Side-chain edits in a minibinder designed against a DUF3883 domain-containing protein

The starting design was a 91-residue helical minibinder, modelled with its first two helices lying against a helix and nearby loops of a DUF3883 domain-containing protein from Betaproteobacteria. All structures were predicted, and the binding outcomes were computed from them rather than measured.

Target sequence: MANAEVEARAIELVVQYEMTRLGLDTSERIRRMPRGDGYDLESADGRKIEVKGTEGTAVNTGFRLNTSQEISFVEGGGYVYRVVDVFGTPALHIFNGSQLKLYKSQWASVSAPAELLSSPIQLT

Starting binder sequence: SREELERRLERFRDMPYNLFFVMFELYVEDGKIDHFLDDFSKLIARLFSHRFKDASEEEVSYAKKAFKELMEELYPEGRKLIEEYRRRKAQ

The two are predicted to dock like this:
Amino acid sequence: MANAEVEARAIELVVQYEMTRLGLDTSERIRRMPRGDGYDLESADGRKIEVKGTEGTAVNTGFRLNTSQEISFVEGGGYVYRVVDVFGTPALHIFNGSQLKLYKSQWASVSAPAELLSSPIQLT
Amino acid sequence: SREELERRLERFRDMPYNLFFVMFELYVEDGKIDHFLDDFSKLIARLFSHRFKDASEEEVSYAKKAFKELMEELYPEGRKLIEEYRRRKAQ
Repeated sequence: MANAEVEARAIELVVQYEMTRLGLDTSERIRRMPRGDGYDLESADGRKIEVKGTEGTAVNTGFRLNTSQEISFVEGGGYVYRVVDVFGTPALHIFNGSQLKLYKSQWASVSAPAELLSSPIQLT
Repeated sequence: SREELERRLERFRDMPYNLFFVMFELYVEDGKIDHFLDDFSKLIARLFSHRFKDASEEEVSYAKKAFKELMEELYPEGRKLIEEYRRRKAQ
């Protein structure tokens, strides 16, 4: 379970990245979603993003989807932004949900095919 | 150079404000509001320390002064937010 510090830093990093990607001067057009929607952010171009952060540097450690809303979001092809090393030199991987493998029970563990992991976007 | 220091600090200026509000909301959601200011100040110090780990003594001194000024601005805002939250919960 990621703690609130990790989650907050990852979200902050993704907001900064989206501002750069879309040429925004402020974060005003990037909306933080309420808990229960299945994703964390709606970017200024309408992209819906689930953010998964970690202190760890290994991208292949996987992550969890803990609610049916998150699982449905990812299965529906929603974007997942994986941010590693959030307190150090952060790196970002962007996935469409269709690129991810879900291993379901009462929650889902997730992995990405190895070929998608070779080209992280360096943050900062 | 002084210009480089100012540029490095400017790029770091908006991050603490954005992180502040996201982290506050998550701390409210997790029921950890009593720990927010301490945890936030430690986290910002950690990020500043990492950002300037290879810096000269002069650069570190400048960064520490900027951090102190930033926290002096954000601590009162954090106390107001916590008091407002607690007041609403008591109603």

Binder helix 1 laid Met15, Leu19, Val22, Met23, Leu26 and Tyr27 along the target helix between Ala4 and Glu12, centred on Ala8. Beside this strip, binder Glu25 paired with target Arg32, and binder Glu29 and Asp30 with target Arg35. From helix 2, Leu43, Arg46 and Leu47 gathered around target Phe87. Each mutant was made from, and compared with, the best design at that point, called the template.

The first mutant carried serine in place of Asp39, and, put simply, it was predicted to stick to the target about as before. The aspartate, on helix 2, had sat near the like charge of target Glu5, whereas the serine formed a hydrogen bond with it. This seemingly helpful exchange brought no clear gain and was not kept.

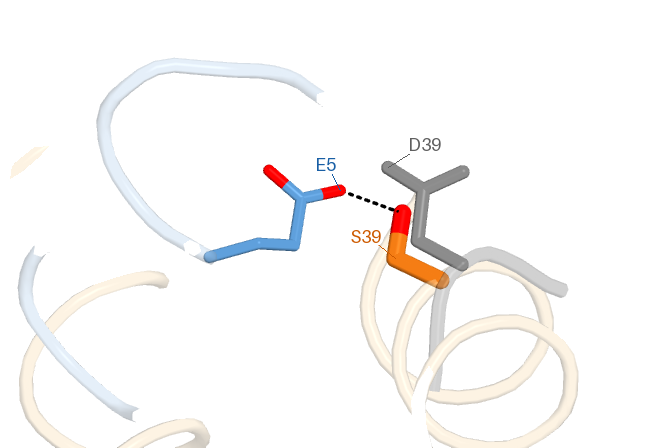
Serine in place of binder Asp39 near target Glu5, with the old side chain gray, the new one orange and the target residue blue. Here and below, any dashes link polar atoms that lie close in one sampled model; the description keeps to bonds found in a majority of the models.

Asparagine in place of Val22, together with phenylalanine in place of Leu47, was computed to be strongly affinity-reducing. The valine had rested on target Ala8 and Ile11, and the leucine on target Arg9 and Phe87. The mutant could not be placed reliably on the target, leaving its contacts unknown. A polar amide on a nonpolar patch or an oversized ring could have been responsible, and both edits were dropped.

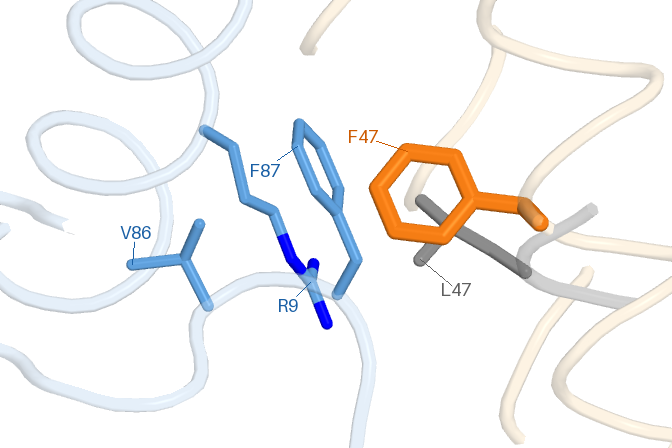
Phenylalanine in place of binder Leu47, with target Arg9, Val86 and Phe87.

The model suggested that isoleucine in place of Val22 enhanced recognition of the target. The new helix 1 side chain retained the contacts with target Ala8 and Ile11 and also reached Glu12. Its extra carbon probably filled space along the target helix while preserving the branched, nonpolar character of valine. This mutant became the template.

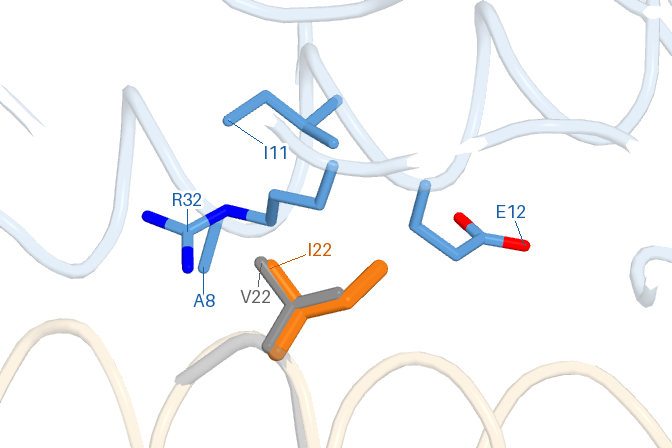
Isoleucine in place of binder Val22, with target Ala8, Ile11, Glu12 and Arg32.

With isoleucine in place of Leu26, the predicted interaction was reinforced. One turn beyond position 22, the leucine had covered target Glu7 and Ala8, and the isoleucine extended this coverage to Ala4 and Arg32. Since the two side chains are isomers, the gain probably came from shape. It appeared even though binder Asp30 now lay near the like charge of target Glu7, and the edit was carried forward.

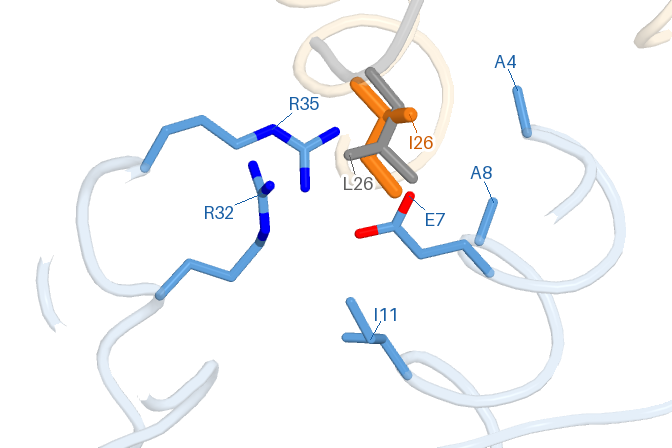
Isoleucine in place of binder Leu26, with target Ala4, Glu7, Ala8 and Arg32.

For the mutant carrying tyrosine in place of Leu19, the modelled association was strongly disfavored relative to the template. The leucine had fitted against target Ala8 and Glu12, but the tyrosine mutant gave no dependable bound arrangement. The ring may have been too bulky for this part of helix 1, and leucine was retained.

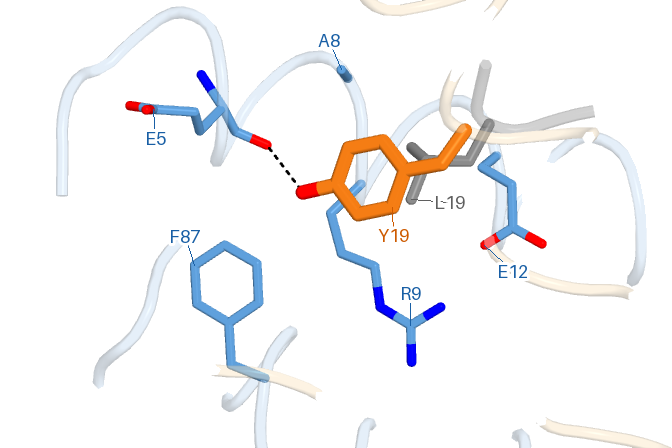
Tyrosine in place of binder Leu19, with target Glu5, Ala8, Arg9 and Glu12.

Introducing serine in place of Asp39, now alongside both isoleucines, left the predicted affinity essentially unchanged. The edit removed a negative charge beside target Glu5, which the serine only grazed. The template stayed as it was.

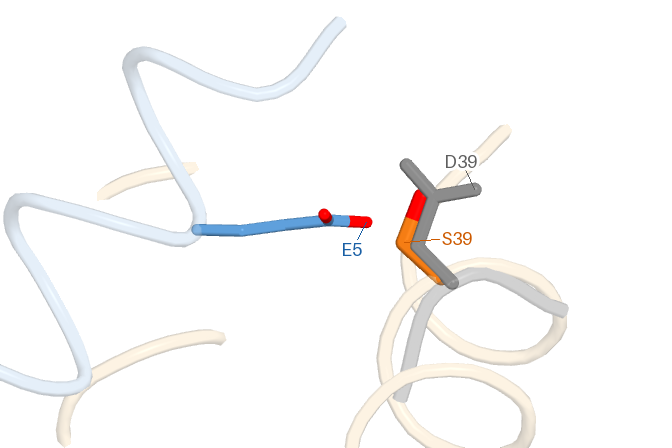
Serine in place of binder Asp39, beside target Glu5.

Serine in place of Ile26 was expected to make the binder stick far less tightly. The isoleucine's packing across target Ala4, Glu7, Ala8 and Arg32 gave way to a hydrogen bond with Arg32, while binder Met23 gained contact with target Glu5. These additions apparently could not replace the lost nonpolar bulk, and Ile26 was kept.

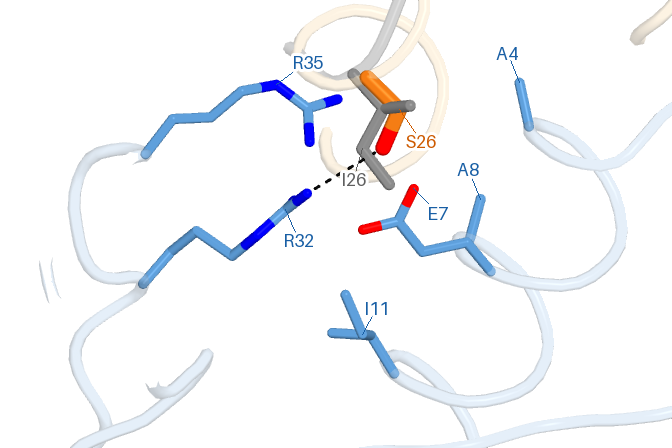
Serine in place of binder Ile26, with target Ala4, Glu7, Ala8 and Arg32.

Serine in place of Glu25 was affinity-neutral in the prediction. On the flank of helix 1, a salt bridge to target Arg32 became a hydrogen bond, and binder Glu29 also lost its salt bridge to that arginine. Charge pairing with Arg32 therefore seemed dispensable, perhaps because water competes for such surface charges. The edit was not adopted.

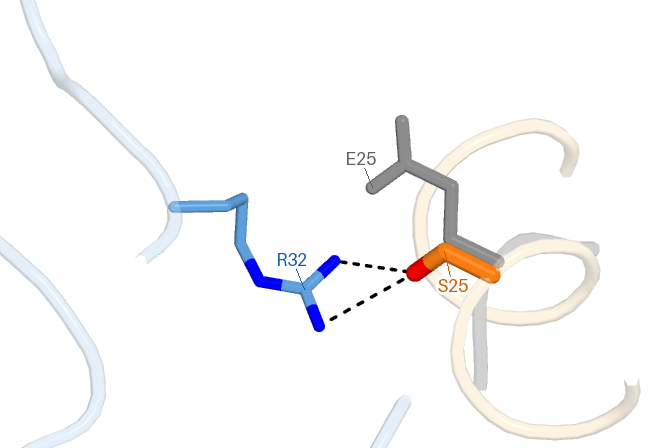
Serine in place of binder Glu25, beside target Arg32.

The model suggested that proline in place of Glu57 had little effect on recognition of the target. The position lay in helix 3, where neither residue made a lasting contact with the target. The template was unchanged.

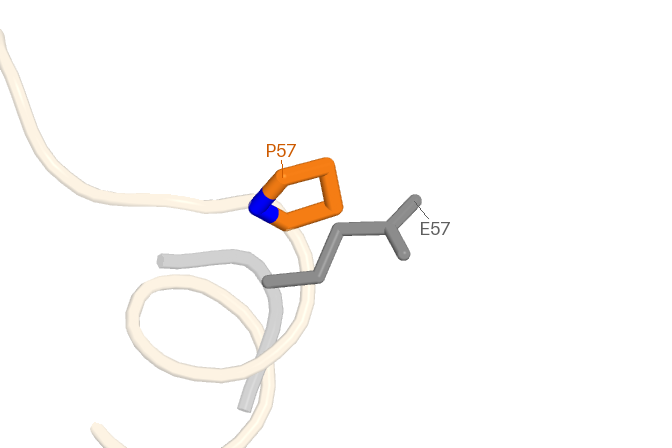
Proline in place of binder Glu57, with no target residue near enough to be drawn.

Owing to arginine in place of Tyr27, the computed interaction was undermined. The tyrosine on helix 1 had leaned on target Ala4, whereas the arginine merely brushed Ala4 and Glu5. Binder Asp30 lost both its salt bridge with target Arg35 and its proximity to Glu7, and binder Met23 came against target Glu5. A flexible, charged chain was probably a poorer cover for alanine than an aromatic ring, and the edit was discarded.

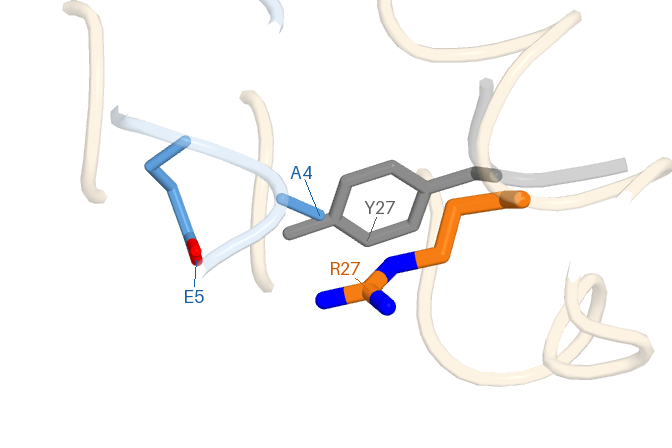
Arginine in place of binder Tyr27, with target Ala4 and Glu5.

With glutamate in place of Leu47, the predicted association was less favorable than that of the template. The leucine on helix 2 had nestled against target Arg9 and Phe87. The glutamate formed a salt bridge with Arg9 but gave up that packing, and binder Arg51 came close to the like charge of the same arginine. The new ion pair apparently did not repay these costs, and leucine stayed.

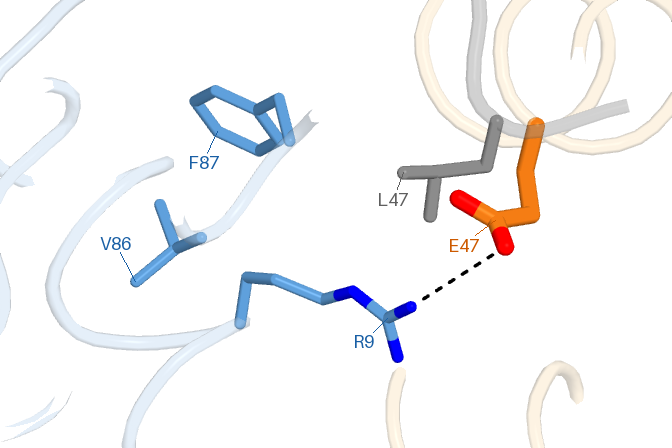
Glutamate in place of binder Leu47, with target Arg9, Val86 and Phe87.

Introducing arginine in place of both Asn18 and Lys42 increased the predicted affinity. On helix 1, the asparagine had only skimmed target Glu12, Gln16 and Ser27, whereas Arg18 formed a salt bridge with target Glu12 and lay against target Met19. On helix 2, the lysine had lacked a consistent partner, whereas Arg42 paired with target Glu5. Both arginines plausibly suited the acidic target helix, although their contributions could not be separated. The double mutant became the template.

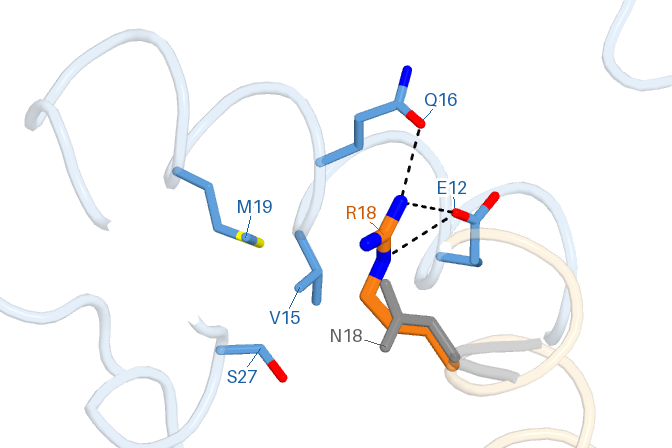
Arginine in place of binder Asn18, with target Glu12, Gln16, Met19 and Ser27.

Lysine in place of Glu77 was predicted to leave the binder sticking much as before. Neither side chain at this helix 3 position engaged the target persistently, which probably explained why a charge reversal mattered so little. It was not carried forward.

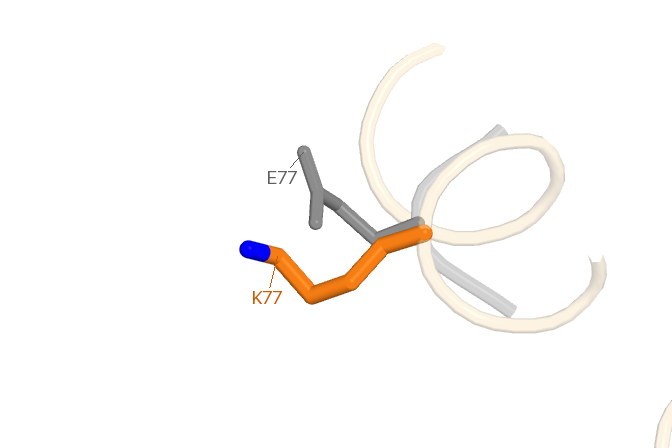
Lysine in place of binder Glu77, with no target residue near enough to be drawn.

Tyrosine in place of Leu19, made on the template with the two new arginines, was computed to be strongly affinity-reducing. This time the ring could be located, lying on target Ala8 and Arg9 with a hydrogen bond to the backbone of Glu5, which binder Leu43 also touched. The leucine's contact with target Glu12 was lost. The added contacts may have come at the price of a poorer fit between the helices, and the mutant was set aside.

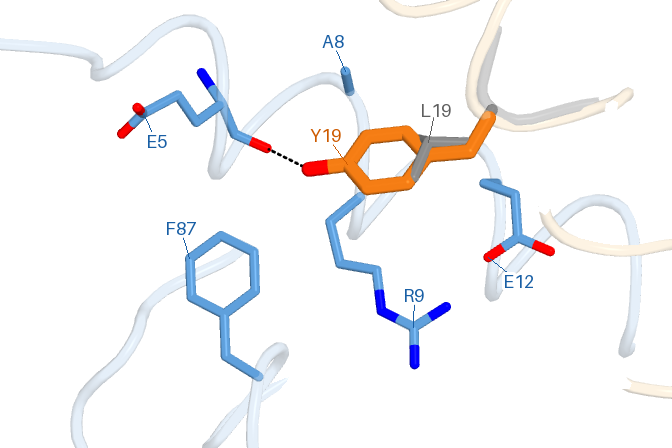
Tyrosine in place of binder Leu19, among target Glu5, Ala8, Arg9 and Glu12.

The model suggested that leucine in place of Tyr27, combined with isoleucine in place of Leu47, greatly hindered recognition. The original residues had covered target Ala4 and target Arg9 and Phe87, respectively. The mutant's position on the target was too uncertain for contacts to explain the loss, and neither edit could be singled out. Both were dropped.

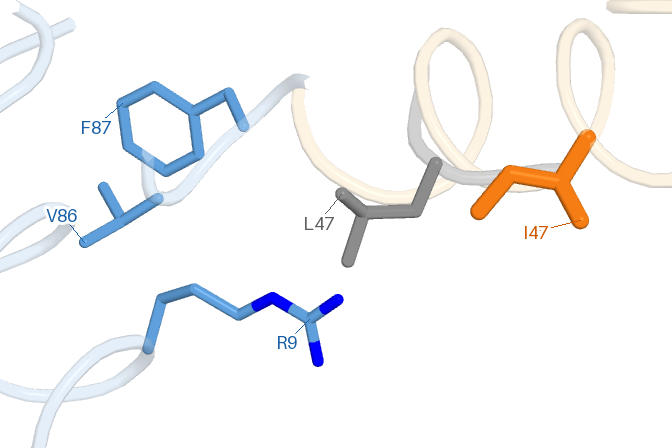
Isoleucine in place of binder Leu47, overlaid on the template's pose, with target Arg9, Val86 and Phe87.

With serine in place of Asp39, now a turn away from Arg42, the modelled interaction was essentially undisturbed. Both aspartate and serine pressed against target Glu5, the serine without a like charge. As on the earlier templates, that repulsion seemed to cost little, and the aspartate remained.

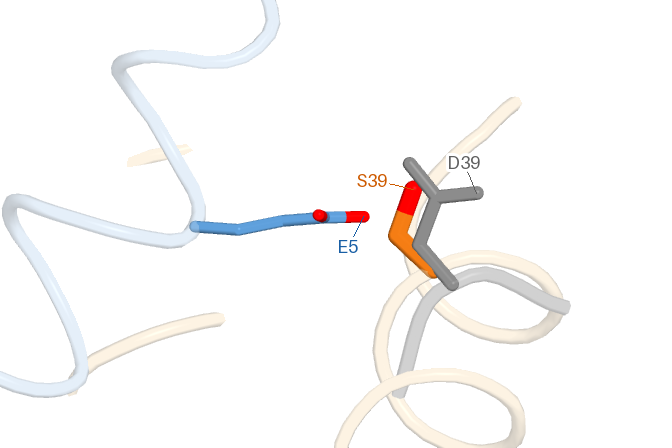
Serine in place of binder Asp39, next to target Glu5.

For the mutant carrying phenylalanine in place of Arg18 and tyrosine in place of Glu29, the predicted association was disfavored relative to the template. Phe18 kept contact with target Met19 and added Gln16 and Ser27, but could not form the salt bridge with Glu12. Tyr29 still lay against target Arg35, without the glutamate's salt bridges to Arg32 and Arg35. Elsewhere, binder Arg42 lost its pairing with target Glu5, and binder Asp30 was no longer near target Glu7. The combined loss of ion pairs probably outweighed the aromatic packing, and neither edit was kept.

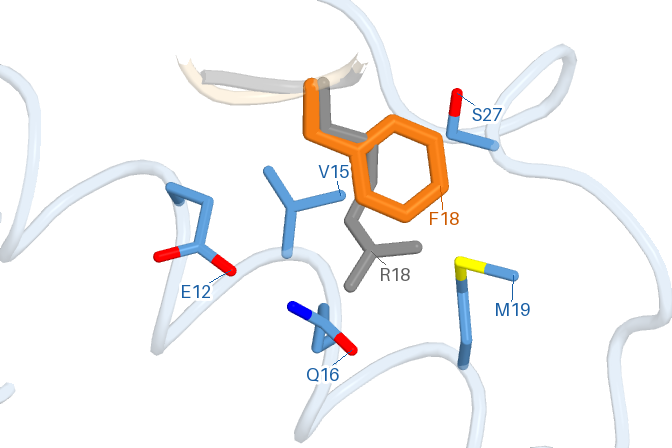
Phenylalanine in place of binder Arg18, with target Glu12, Gln16, Met19 and Ser27.

Introducing tyrosine in place of Leu19 along with leucine in place of Val60 sharply decreased the predicted affinity. The tyrosine again kept target Ala8 and exchanged Glu12 for Arg9 and a hydrogen bond to the backbone of Glu5, which binder Leu43 again contacted. Position 60, in helix 3, had no regular target partner in either form. The tyrosine was the likely cause, since it had produced a large loss alone on this template, and the mutant was not retained.

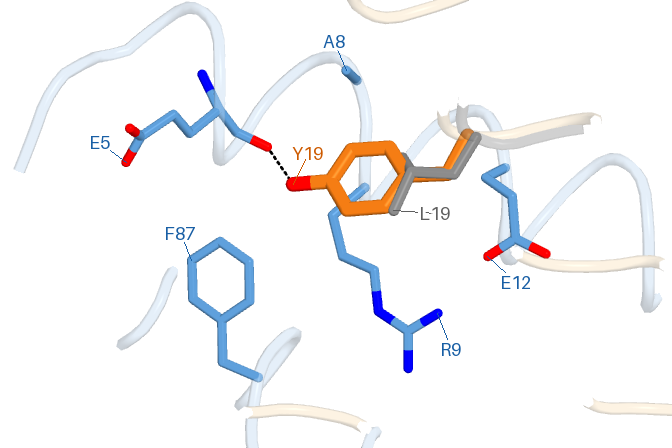
Tyrosine in place of binder Leu19, with target Glu5, Ala8, Arg9, Glu12 and Phe87.

The best design overall carried arginine in place of Asn18 and Lys42, and isoleucine in place of Val22 and Leu26. It was predicted to bind far better than the starting design, and its interface was modelled with confidence.

Final binder sequence: SREELERRLERFRDMPYRLFFIMFEIYVEDGKIDHFLDDFSRLIARLFSHRFKDASEEEVSYAKKAFKELMEELYPEGRKLIEEYRRRKAQ

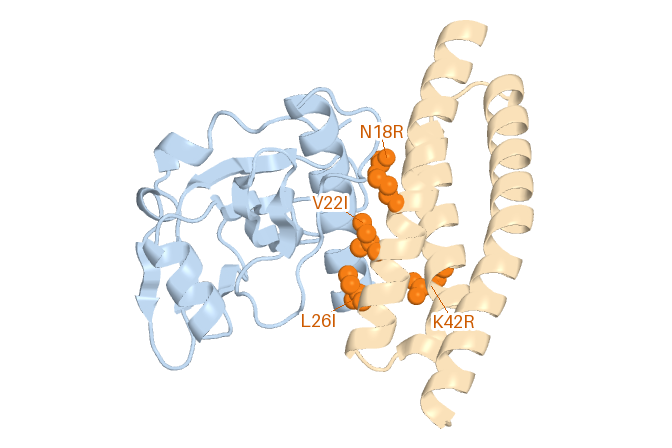
The whole final complex, with the target pale blue, the binder pale orange and the side chains that differ from the start as orange spheres.

The predictions favored a closely fitted nonpolar strip on binder helix 1, with Leu19, Ile22, Met23 and Ile26 around target Ala8, and Tyr27 over target Ala4. On helix 2 they favored leucine at 47, against target Arg9 and Phe87. Binder Leu43 and Arg46 also met Phe87, Arg46 paired with target Glu55, His50 bonded to the backbone of target Gly88, and Met15 touched target Glu12, but these residues, like Met23, were never varied.

Around this core, the favored design offered complementary charges: arginines at binder positions 18 and 42, introduced only together, facing target Glu12 and Glu5, and acidic residues at 29 and 30 facing target Arg35. Binder positions 25, 39, 57 and 77 were indifferent to the edits tried. The predictions argued against tyrosine at 19, serine at 26, arginine at 27 and glutamate at 47, and against the paired edits at 22 and 47, at 27 and 47, and at 18 and 29. In general, they favored polar contacts added around intact nonpolar packing over those gained at its expense.